Researcher: The target is 50S ribosomal protein L17, from bacteria: MRHQKKRRIMLPKGRREALIRGLAQSLVLHEQIKTTEARAKVLKGFVDKLINHAKKEDKVSAIRSVNEHLYDKNAAKKLIEVIATRYTDKTSGYTKTIKAGCRAGDSAPMVIVKLT

The starting binder is a nanobody, numbered sequentially along its chain: QVQLVESGGGSVQPGGSLRLSCVVSGYTDGLFEYGWFRQVPGKGLEWVSGIFSFLDITYYADSVKGRFTISQDNAKNTVYLQMNSLKPEDTAMYYCAAKGYGRGRGDEYDYWGKGTQVTVSS

Backbone model:
Amino acid sequence: MRHQKKRRIMLPKGRREALIRGLAQSLVLHEQIKTTEARAKVLKGFVDKLINHAKKEDKVSAIRSVNEHLYDKNAAKKLIEVIATRYTDKTSGYTKTIKAGCRAGDSAPMVIVKLT
Amino acid sequence: QVQLVESGGGSVQPGGSLRLSCVVSGYTDGLFEYGWFRQVPGKGLEWVSGIFSFLDITYYADSVKGRFTISQDNAKNTVYLQMNSLKPEDTAMYYCAAKGYGRGRGDEYDYWGKGTQVTVSS
Repeated sequence: MRHQKKRRIMLPKGRREALIRGLAQSLVLHEQIKTTEARAKVLKGFVDKLINHAKKEDKVSAIRSVNEHLYDKNAAKKLIEVIATRYTDKTSGYTKTIKAGCRAGDSAPMVIVKLT
Repeated sequence: QVQLVESGGGSVQPGGSLRLSCVVSGYTDGLFEYGWFRQVPGKGLEWVSGIFSFLDITYYADSVKGRFTISQDNAKNTVYLQMNSLKPEDTAMYYCAAKGYGRGRGDEYDYWGKGTQVTVSS
């Protein structure tokens, strides 16, 4: 019997951090991604923090803060030059989640995460 | 590994000019920031100038603003520091440094060259 419960992230801390960073970079580059609901909750908080780093008034500090958390120069550049300028009037809620059914195999709830 | 090699130092009279070069080798795609630092013997390191490699954004210490220009040539993996209107206070060992993605904290740099001496005297 397949379980319908949401699956927890069961990776070691270092691997969990690498996974979330990879998802965040994909979200920045493509502006939407499909992932599990569990991952999306963690991703949304991380992306909110990342965009707020990119929005800092001190440009040197903003660039350094973003680049401490990312590995892809194209994602980092887009975040700083394009995405950070979109959200002048808010400090959170930069993503939205759309239900996307369940993953085959383990029936994990899936969502599409989009930049707003 | 990343290696940085500085050159172009020397002796000049006050008001003179020098151009320092920093040749960067190894895995350069993982680097996002280059900087120049200087040190007078017996004193701490002083940050001089920085450049964000893929954003082409430059910034300077107040003590050198308007006199020094940092630039880069990505095809040659080289960072430059053009130093004009040199003063005796600019006498120091000058170091090139680099900072990589996902490494370090704040203003800490990950890779350092051996330095090149600049002496400004009559």

How does it sit on the target?

Modeller: It has no reliably predicted position. All structures and binding outcomes here are computed predictions, with no experimental measurement behind them.

Researcher: What does Phe54Tyr do, in the binder's CDR2?

Modeller: With no settled starting contacts to compare against, it draws level in silico, so the baseline stays. Tyr54 is modelled against the target's Asn67, Lys73, Ala76 and Lys77, hydrogen bonding to Asn67, without evident benefit.

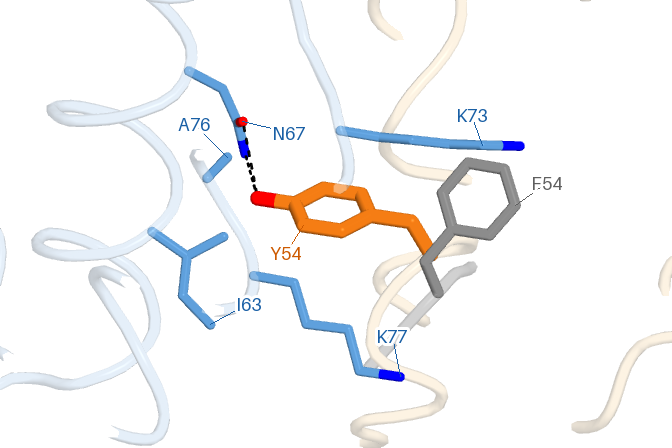
Phe54Tyr near target Asn67, Lys73 and Lys77, with the old side chain gray, the new one orange and target residues blue. These views use one predicted model apiece and draw its polar contacts as dashes; only those that persist from model to model count as bonds in the text.

Researcher: And Leu55Glu and Ile57Val in CDR2, with Arg103Asn in CDR3?

Modeller: None has known contacts to lose, but together they underperform and are dropped. The pose remains uncertain, leaving the cause open.

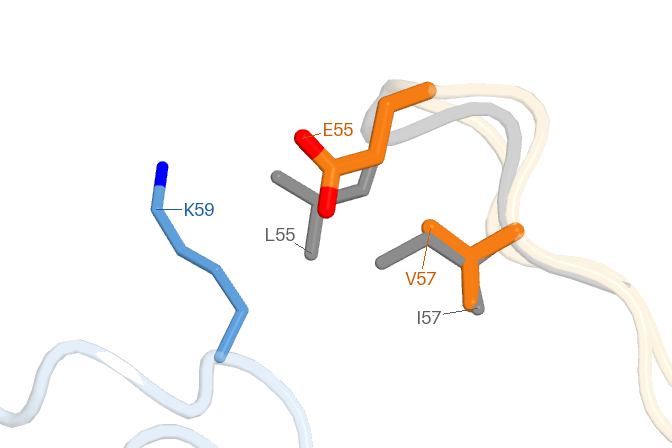
Leu55Glu and Ile57Val near target Lys59, with the old binder overlaid on the new pose.

Researcher: What about Ser53Trp, enlarging another unplaced CDR2 residue?

Modeller: That variant underperforms the baseline. It has no dependable pose, so contacts cannot explain why.

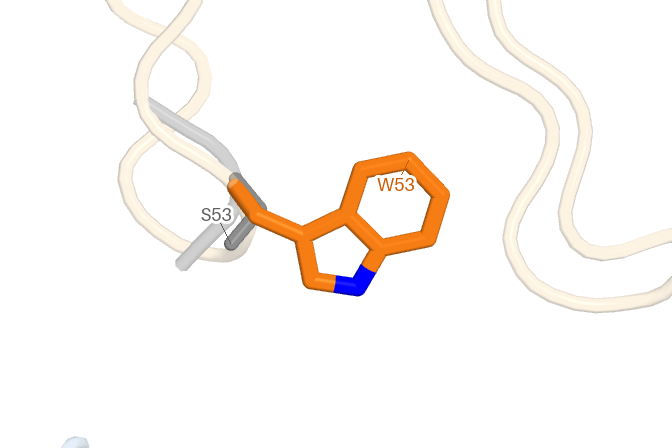
Ser53Trp, with the old binder overlaid on the new pose and no target residue close enough to draw.

Researcher: Leu55Phe makes a residue with no established partners aromatic. How does it fare?

Modeller: It performs about equally and still finds no clear position. Leu55 stays.

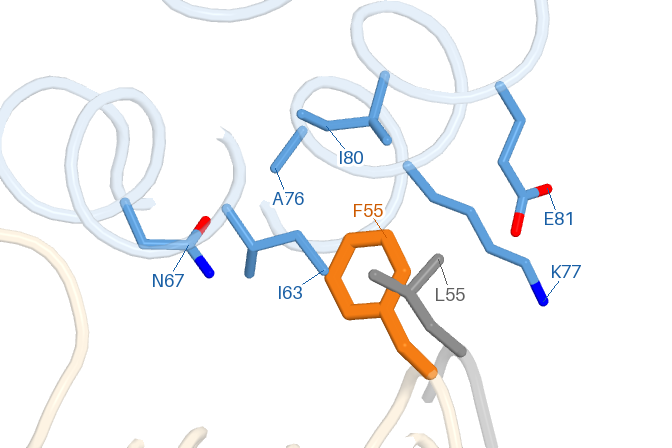
Leu55Phe near target Ile63, Lys77 and Ile80.

Researcher: And Phe52Trp, enlarging a CDR2 ring whose contacts are unknown?

Modeller: Tryptophan underperforms phenylalanine. The placement is too uncertain to supply a reason.

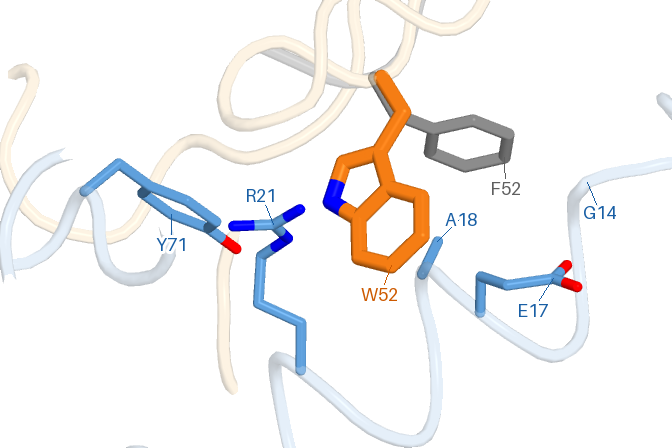
Phe52Trp near target Glu17, Arg21 and Tyr71, with the old binder overlaid on the new pose.

Researcher: What if Tyr59Leu removes a different unplaced CDR2 ring?

Modeller: The result is essentially a tie, with the pose unresolved. The starting design remains the baseline.

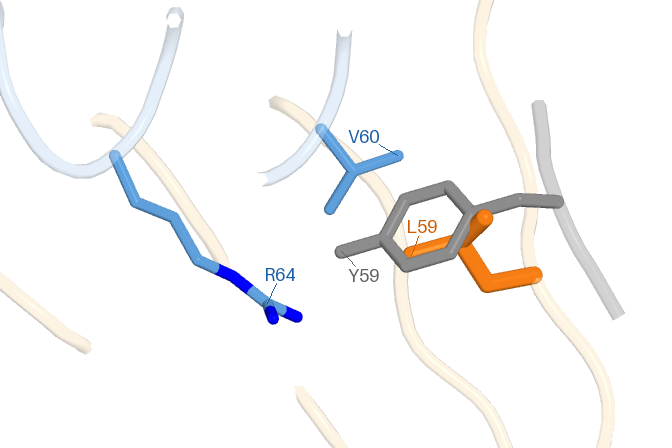
Tyr59Leu near target Val60 and Arg64.

Researcher: Tyr101His changes a CDR3 residue, also without defined contacts. What happens?

Modeller: It outperforms by a wide margin and becomes the baseline. A confident pose emerges, with His101 against the target's Tyr71. The smaller ring may fit better beside that loop, although one contact hardly explains so large a gain.

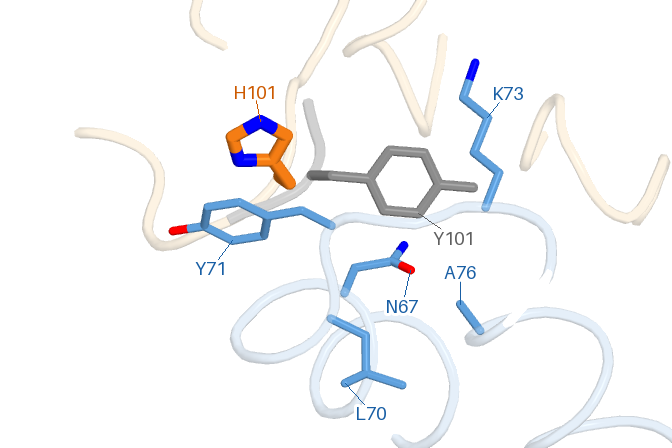
Tyr101His near target Asn67, Leu70 and Tyr71.

Researcher: How about Phe32Ser in CDR1?

Modeller: Phe32 rests against the target's Asn67, Tyr71 and Lys73. The variant underperforms and is set aside. Serine only grazes Asn67, while binder Phe54 loses Lys77 and Ile80, and Leu55 loses Ile80. In this baseline, the ring may help hold CDR2 in place.

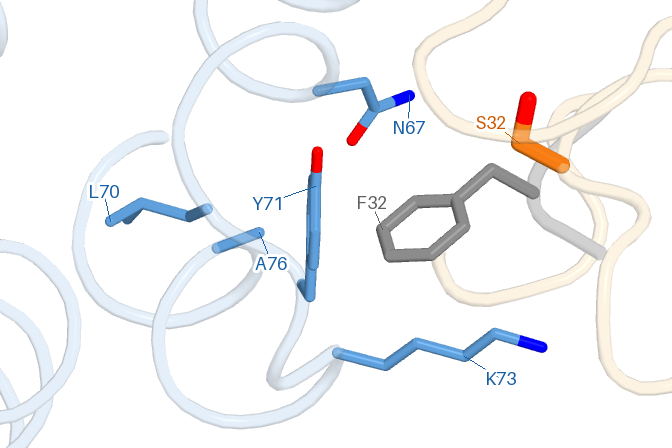
Phe32Ser near target Asn67, Tyr71 and Lys73.

Researcher: And Ser53Asn, where the serine just brushes the target's Lys73?

Modeller: It matches the baseline without replacing it. Asparagine brushes Lys73 too, and binder Ile57 gains packing on Lys59. Position 53 seems peripheral, accepting either small polar residue.

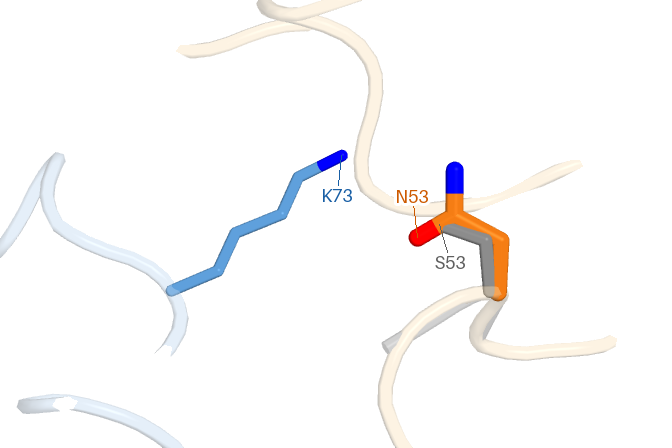
Ser53Asn beside target Lys73.

Researcher: What does Phe52Leu do?

Modeller: Phe52 lies across the target's helical residues Val60, Ile63 and Arg64. Leucine underperforms heavily, and the pose becomes unreliable. Since tryptophan also fared poorly, this patch probably favors phenylalanine's particular size and shape.

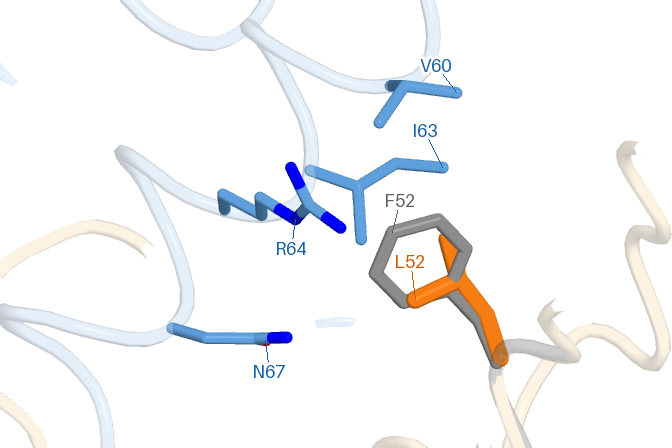
Phe52Leu near target Val60, Ile63 and Arg64, with the variant overlaid on the earlier pose.

Researcher: And Leu55Lys?

Modeller: Leu55 nestles among the target's Ile63, Lys77, Ile80 and Glu81. The variant underperforms by a large margin and loses its defined position. A charge probably sits badly against two isoleucines and near Lys77, despite the neighboring glutamate.

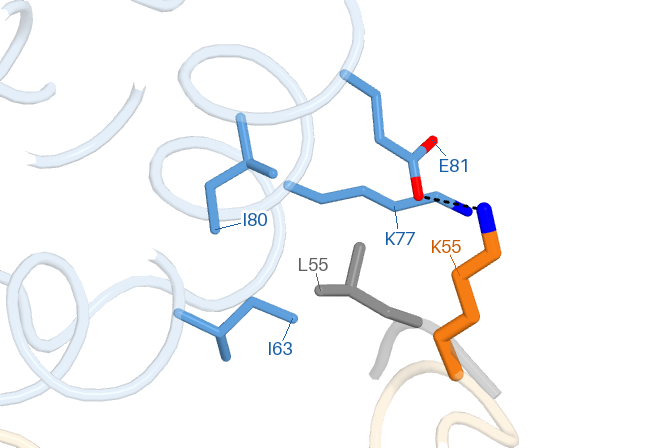
Leu55Lys near target Ile63, Lys77, Ile80 and Glu81.

Researcher: What about Leu31Ile and Phe32Pro in CDR1, together with His101Tyr?

Modeller: Leu31's backbone hydrogen bonds to the target's Lys73, Phe32 meets Asn67, Tyr71 and Lys73, and His101 touches Tyr71. The combination severely underperforms, with no trustworthy pose. Undoing the helpful histidine is a plausible cause, but proline could also distort CDR1.

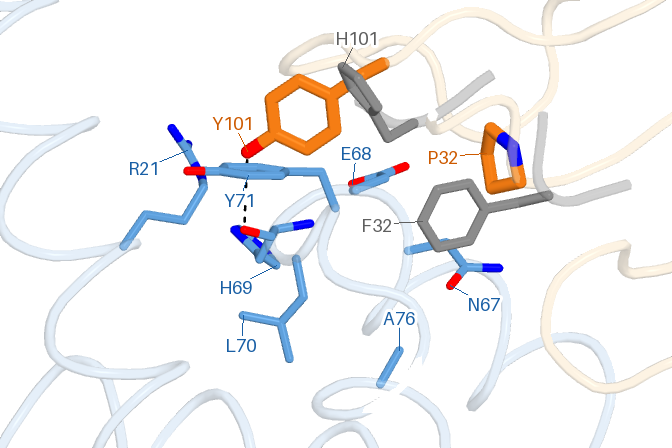
His101Tyr and Phe32Pro near target Asn67, Leu70 and Tyr71.

Researcher: Ile57 only skims the target's Lys59 and Ile63. How does Ile57Trp compare?

Modeller: It outperforms and is carried forward. Trp57 covers Lys59, Val60 and Ile63, so the broad ring probably reaches nonpolar surface that isoleucine cannot. Binder Phe32 also gains contact with Arg64, and His101 hydrogen bonds to Asn67's backbone.

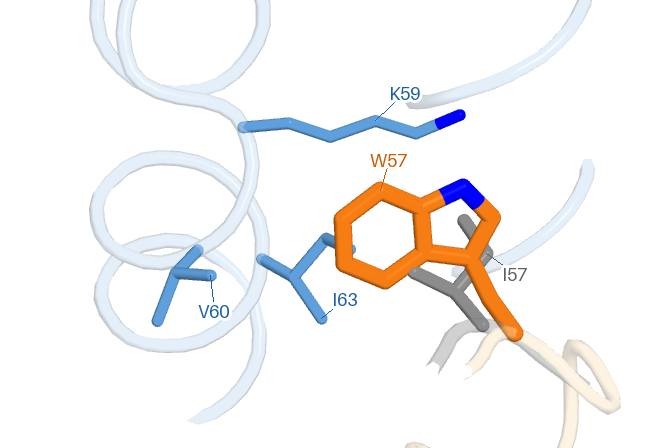
Ile57Trp near target Lys59, Val60 and Ile63.

Researcher: What does Phe32Ser do on this baseline?

Modeller: Phe32 now leans on the target's Arg64 and Asn67. This time the substitution is roughly neutral, and it is not kept. Serine makes only glancing contact with Asn67 and Lys73. Binder Glu33 packs against Arg64, which Lys99 approaches despite their like charges, and His101 loses its Asn67 hydrogen bond but meets Lys73. Trp57's added grip may make the ring dispensable.

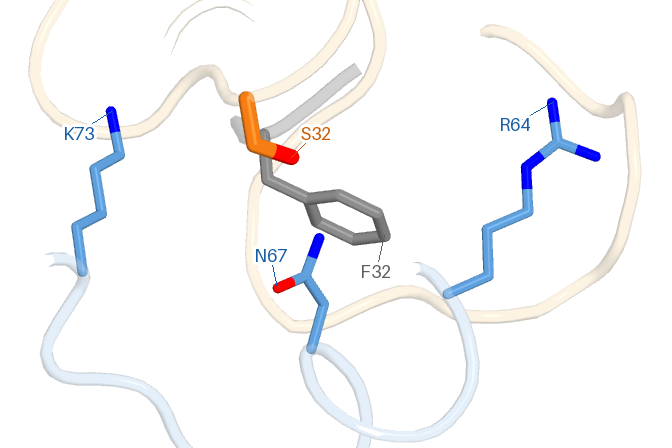
Phe32Ser near target Arg64, Asn67 and Lys73.

Researcher: And Asp29Glu and Glu33Trp in CDR1, plus Phe52Tyr?

Modeller: Asp29's backbone hydrogen bonds to the target's Lys73, Glu33 forms a salt bridge with Arg64, and Phe52 covers Val60, Ile63 and Arg64. This variant greatly underperforms and cannot be placed confidently. Removing the salt bridge or pushing a hydroxyl into the nonpolar patch could each hurt, but their effects are inseparable here.

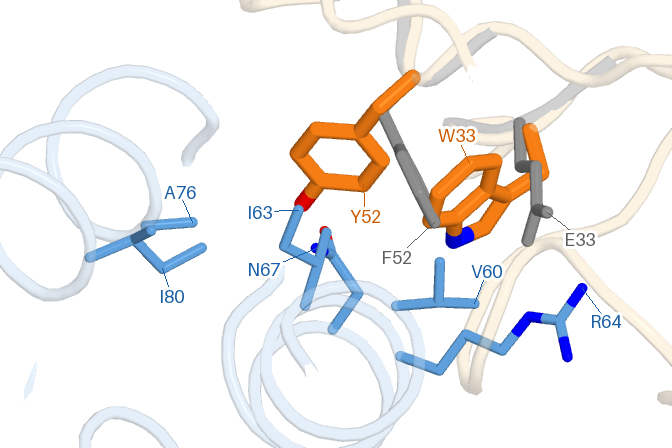
Phe52Tyr and Glu33Trp near target Val60, Ile63 and Arg64, with the variant overlaid on the earlier pose.

Researcher: How about Leu55Ile with Lys99Arg and Arg105Asn in CDR3?

Modeller: Leu55 touches the target's Ile63, Lys77 and Glu81, while the other two have no consistent partners. The trio outperforms, giving a new baseline. Ile55 retains Ile63 and Lys77, Arg99 packs against Arg64 despite the shared charge, and Asn105 hydrogen bonds to Ser61 and Ser65. Binder Phe32 shifts from Arg64 toward Tyr71 and Lys73, and Gly102 forms a backbone hydrogen bond with Asn67 as His101 loses its own. Asparagine's new bonds may help, though no substitution can be credited alone.

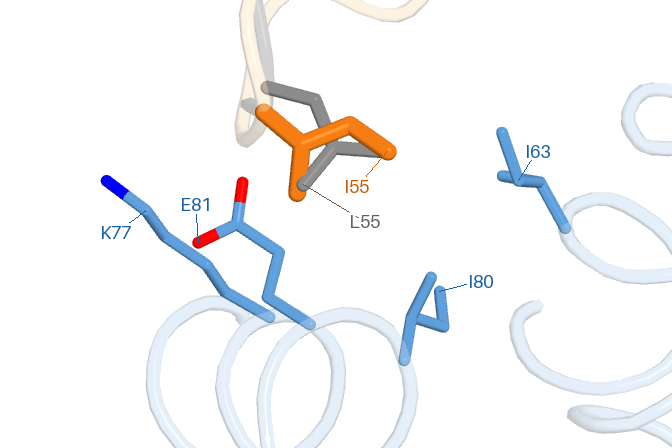
Leu55Ile near target Ile63, Lys77, Ile80 and Glu81.

Researcher: What about Tyr59Glu with Gly104Tyr and Asp107Gln in CDR3?

Modeller: Tyr59 touches the target's Val60 and hydrogen bonds to Arg64, Gly104 grazes Arg64 and Glu68, and Asp107 forms a salt bridge with Arg64. Together they underperform sharply and are discarded. Tyr104 contacts Arg64 and hydrogen bonds to Asn67, but Glu59 keeps only Val60 and Gln107 has no steady partner. Binder Phe54, Trp57 and Arg99 also lose packing. Giving up two polar links to Arg64 may outweigh the gains.

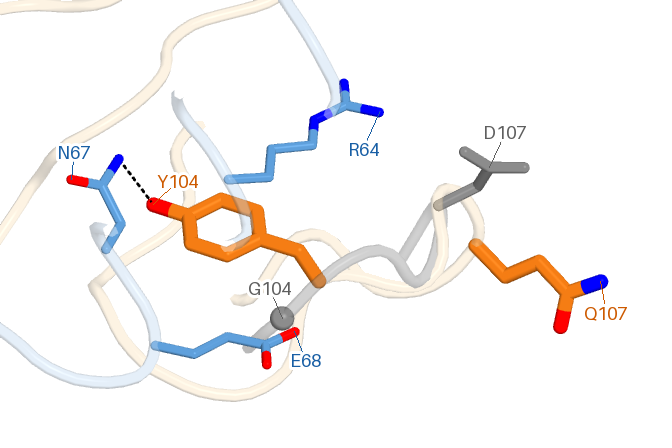
Gly104Tyr and Asp107Gln near target Arg64, Asn67 and Glu68.

Researcher: And Phe32Ser combined with Gly102Met and Gly106Asn in CDR3?

Modeller: Phe32 contacts the target's Asn67, Tyr71 and Lys73, while the backbones of Gly102 and Gly106 hydrogen bond to Asn67 and Arg64, respectively. The variant outperforms the baseline and replaces it. Ser32 hardly reaches Asn67 and Lys73, Met102 trades the backbone bond for packing on Tyr71, and Asn106 preserves the Arg64 bond. His101 gains Asn67, Lys73 and a hydrogen bond to Leu70's backbone. CDR3 may be taking over the ring's role, since serine alone never helped.

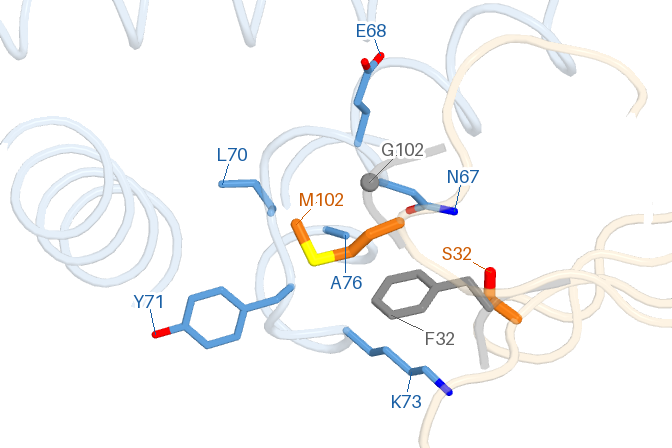
Phe32Ser and Gly102Met near target Asn67, Tyr71 and Lys73.

Researcher: Which design is best overall?

Modeller: That last variant, which far outperforms the start in silico and has a confidently predicted interface. It carries Phe32Ser, Leu55Ile, Ile57Trp, Lys99Arg, Tyr101His, Gly102Met, Arg105Asn and Gly106Asn.

Its sequence is: QVQLVESGGGSVQPGGSLRLSCVVSGYTDGLSEYGWFRQVPGKGLEWVSGIFSFIDWTYYADSVKGRFTISQDNAKNTVYLQMNSLKPEDTAMYYCAARGHMRGNNDEYDYWGKGTQVTVSS

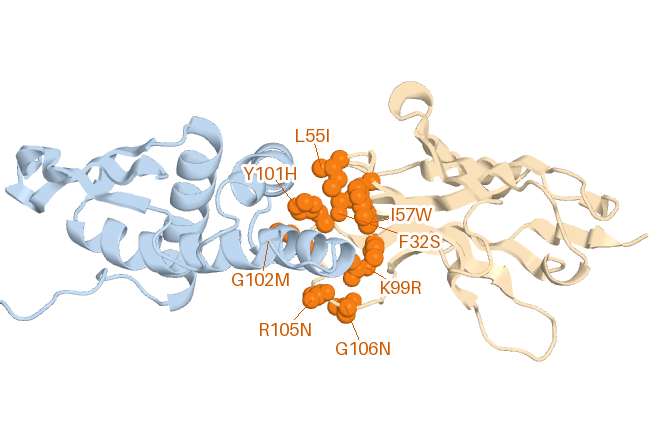
The final complex, with the target pale blue, the binder pale orange and side chains that differ from the start as orange spheres.

Researcher: So what does this target want from a binder?

Modeller: The predictions favor a nonpolar CDR2 face against the target's helices. Binder Phe52 and Trp57 cover Val60 and Ile63, while Phe54 and an aliphatic residue at 55 extend toward Lys77.

The target's Arg64 is surrounded by polar partners: salt bridges from binder Glu33 and Asp107, and hydrogen bonds from Tyr59 and the backbone at 106. Binder Asn105 pairs with Ser61 and Ser65, and the backbones at 29 and 31 engage Lys73. At the Tyr71 loop, histidine at binder position 101 brings the clearest single gain, with Met102 alongside. Position 32 can be small once other contacts are established.

The predictions argue against replacing Phe52, putting a charge at 55 or placing tryptophan at 53. They also discourage restoring Tyr101 or removing the acidic partners of Arg64, although those changes appear only in combinations.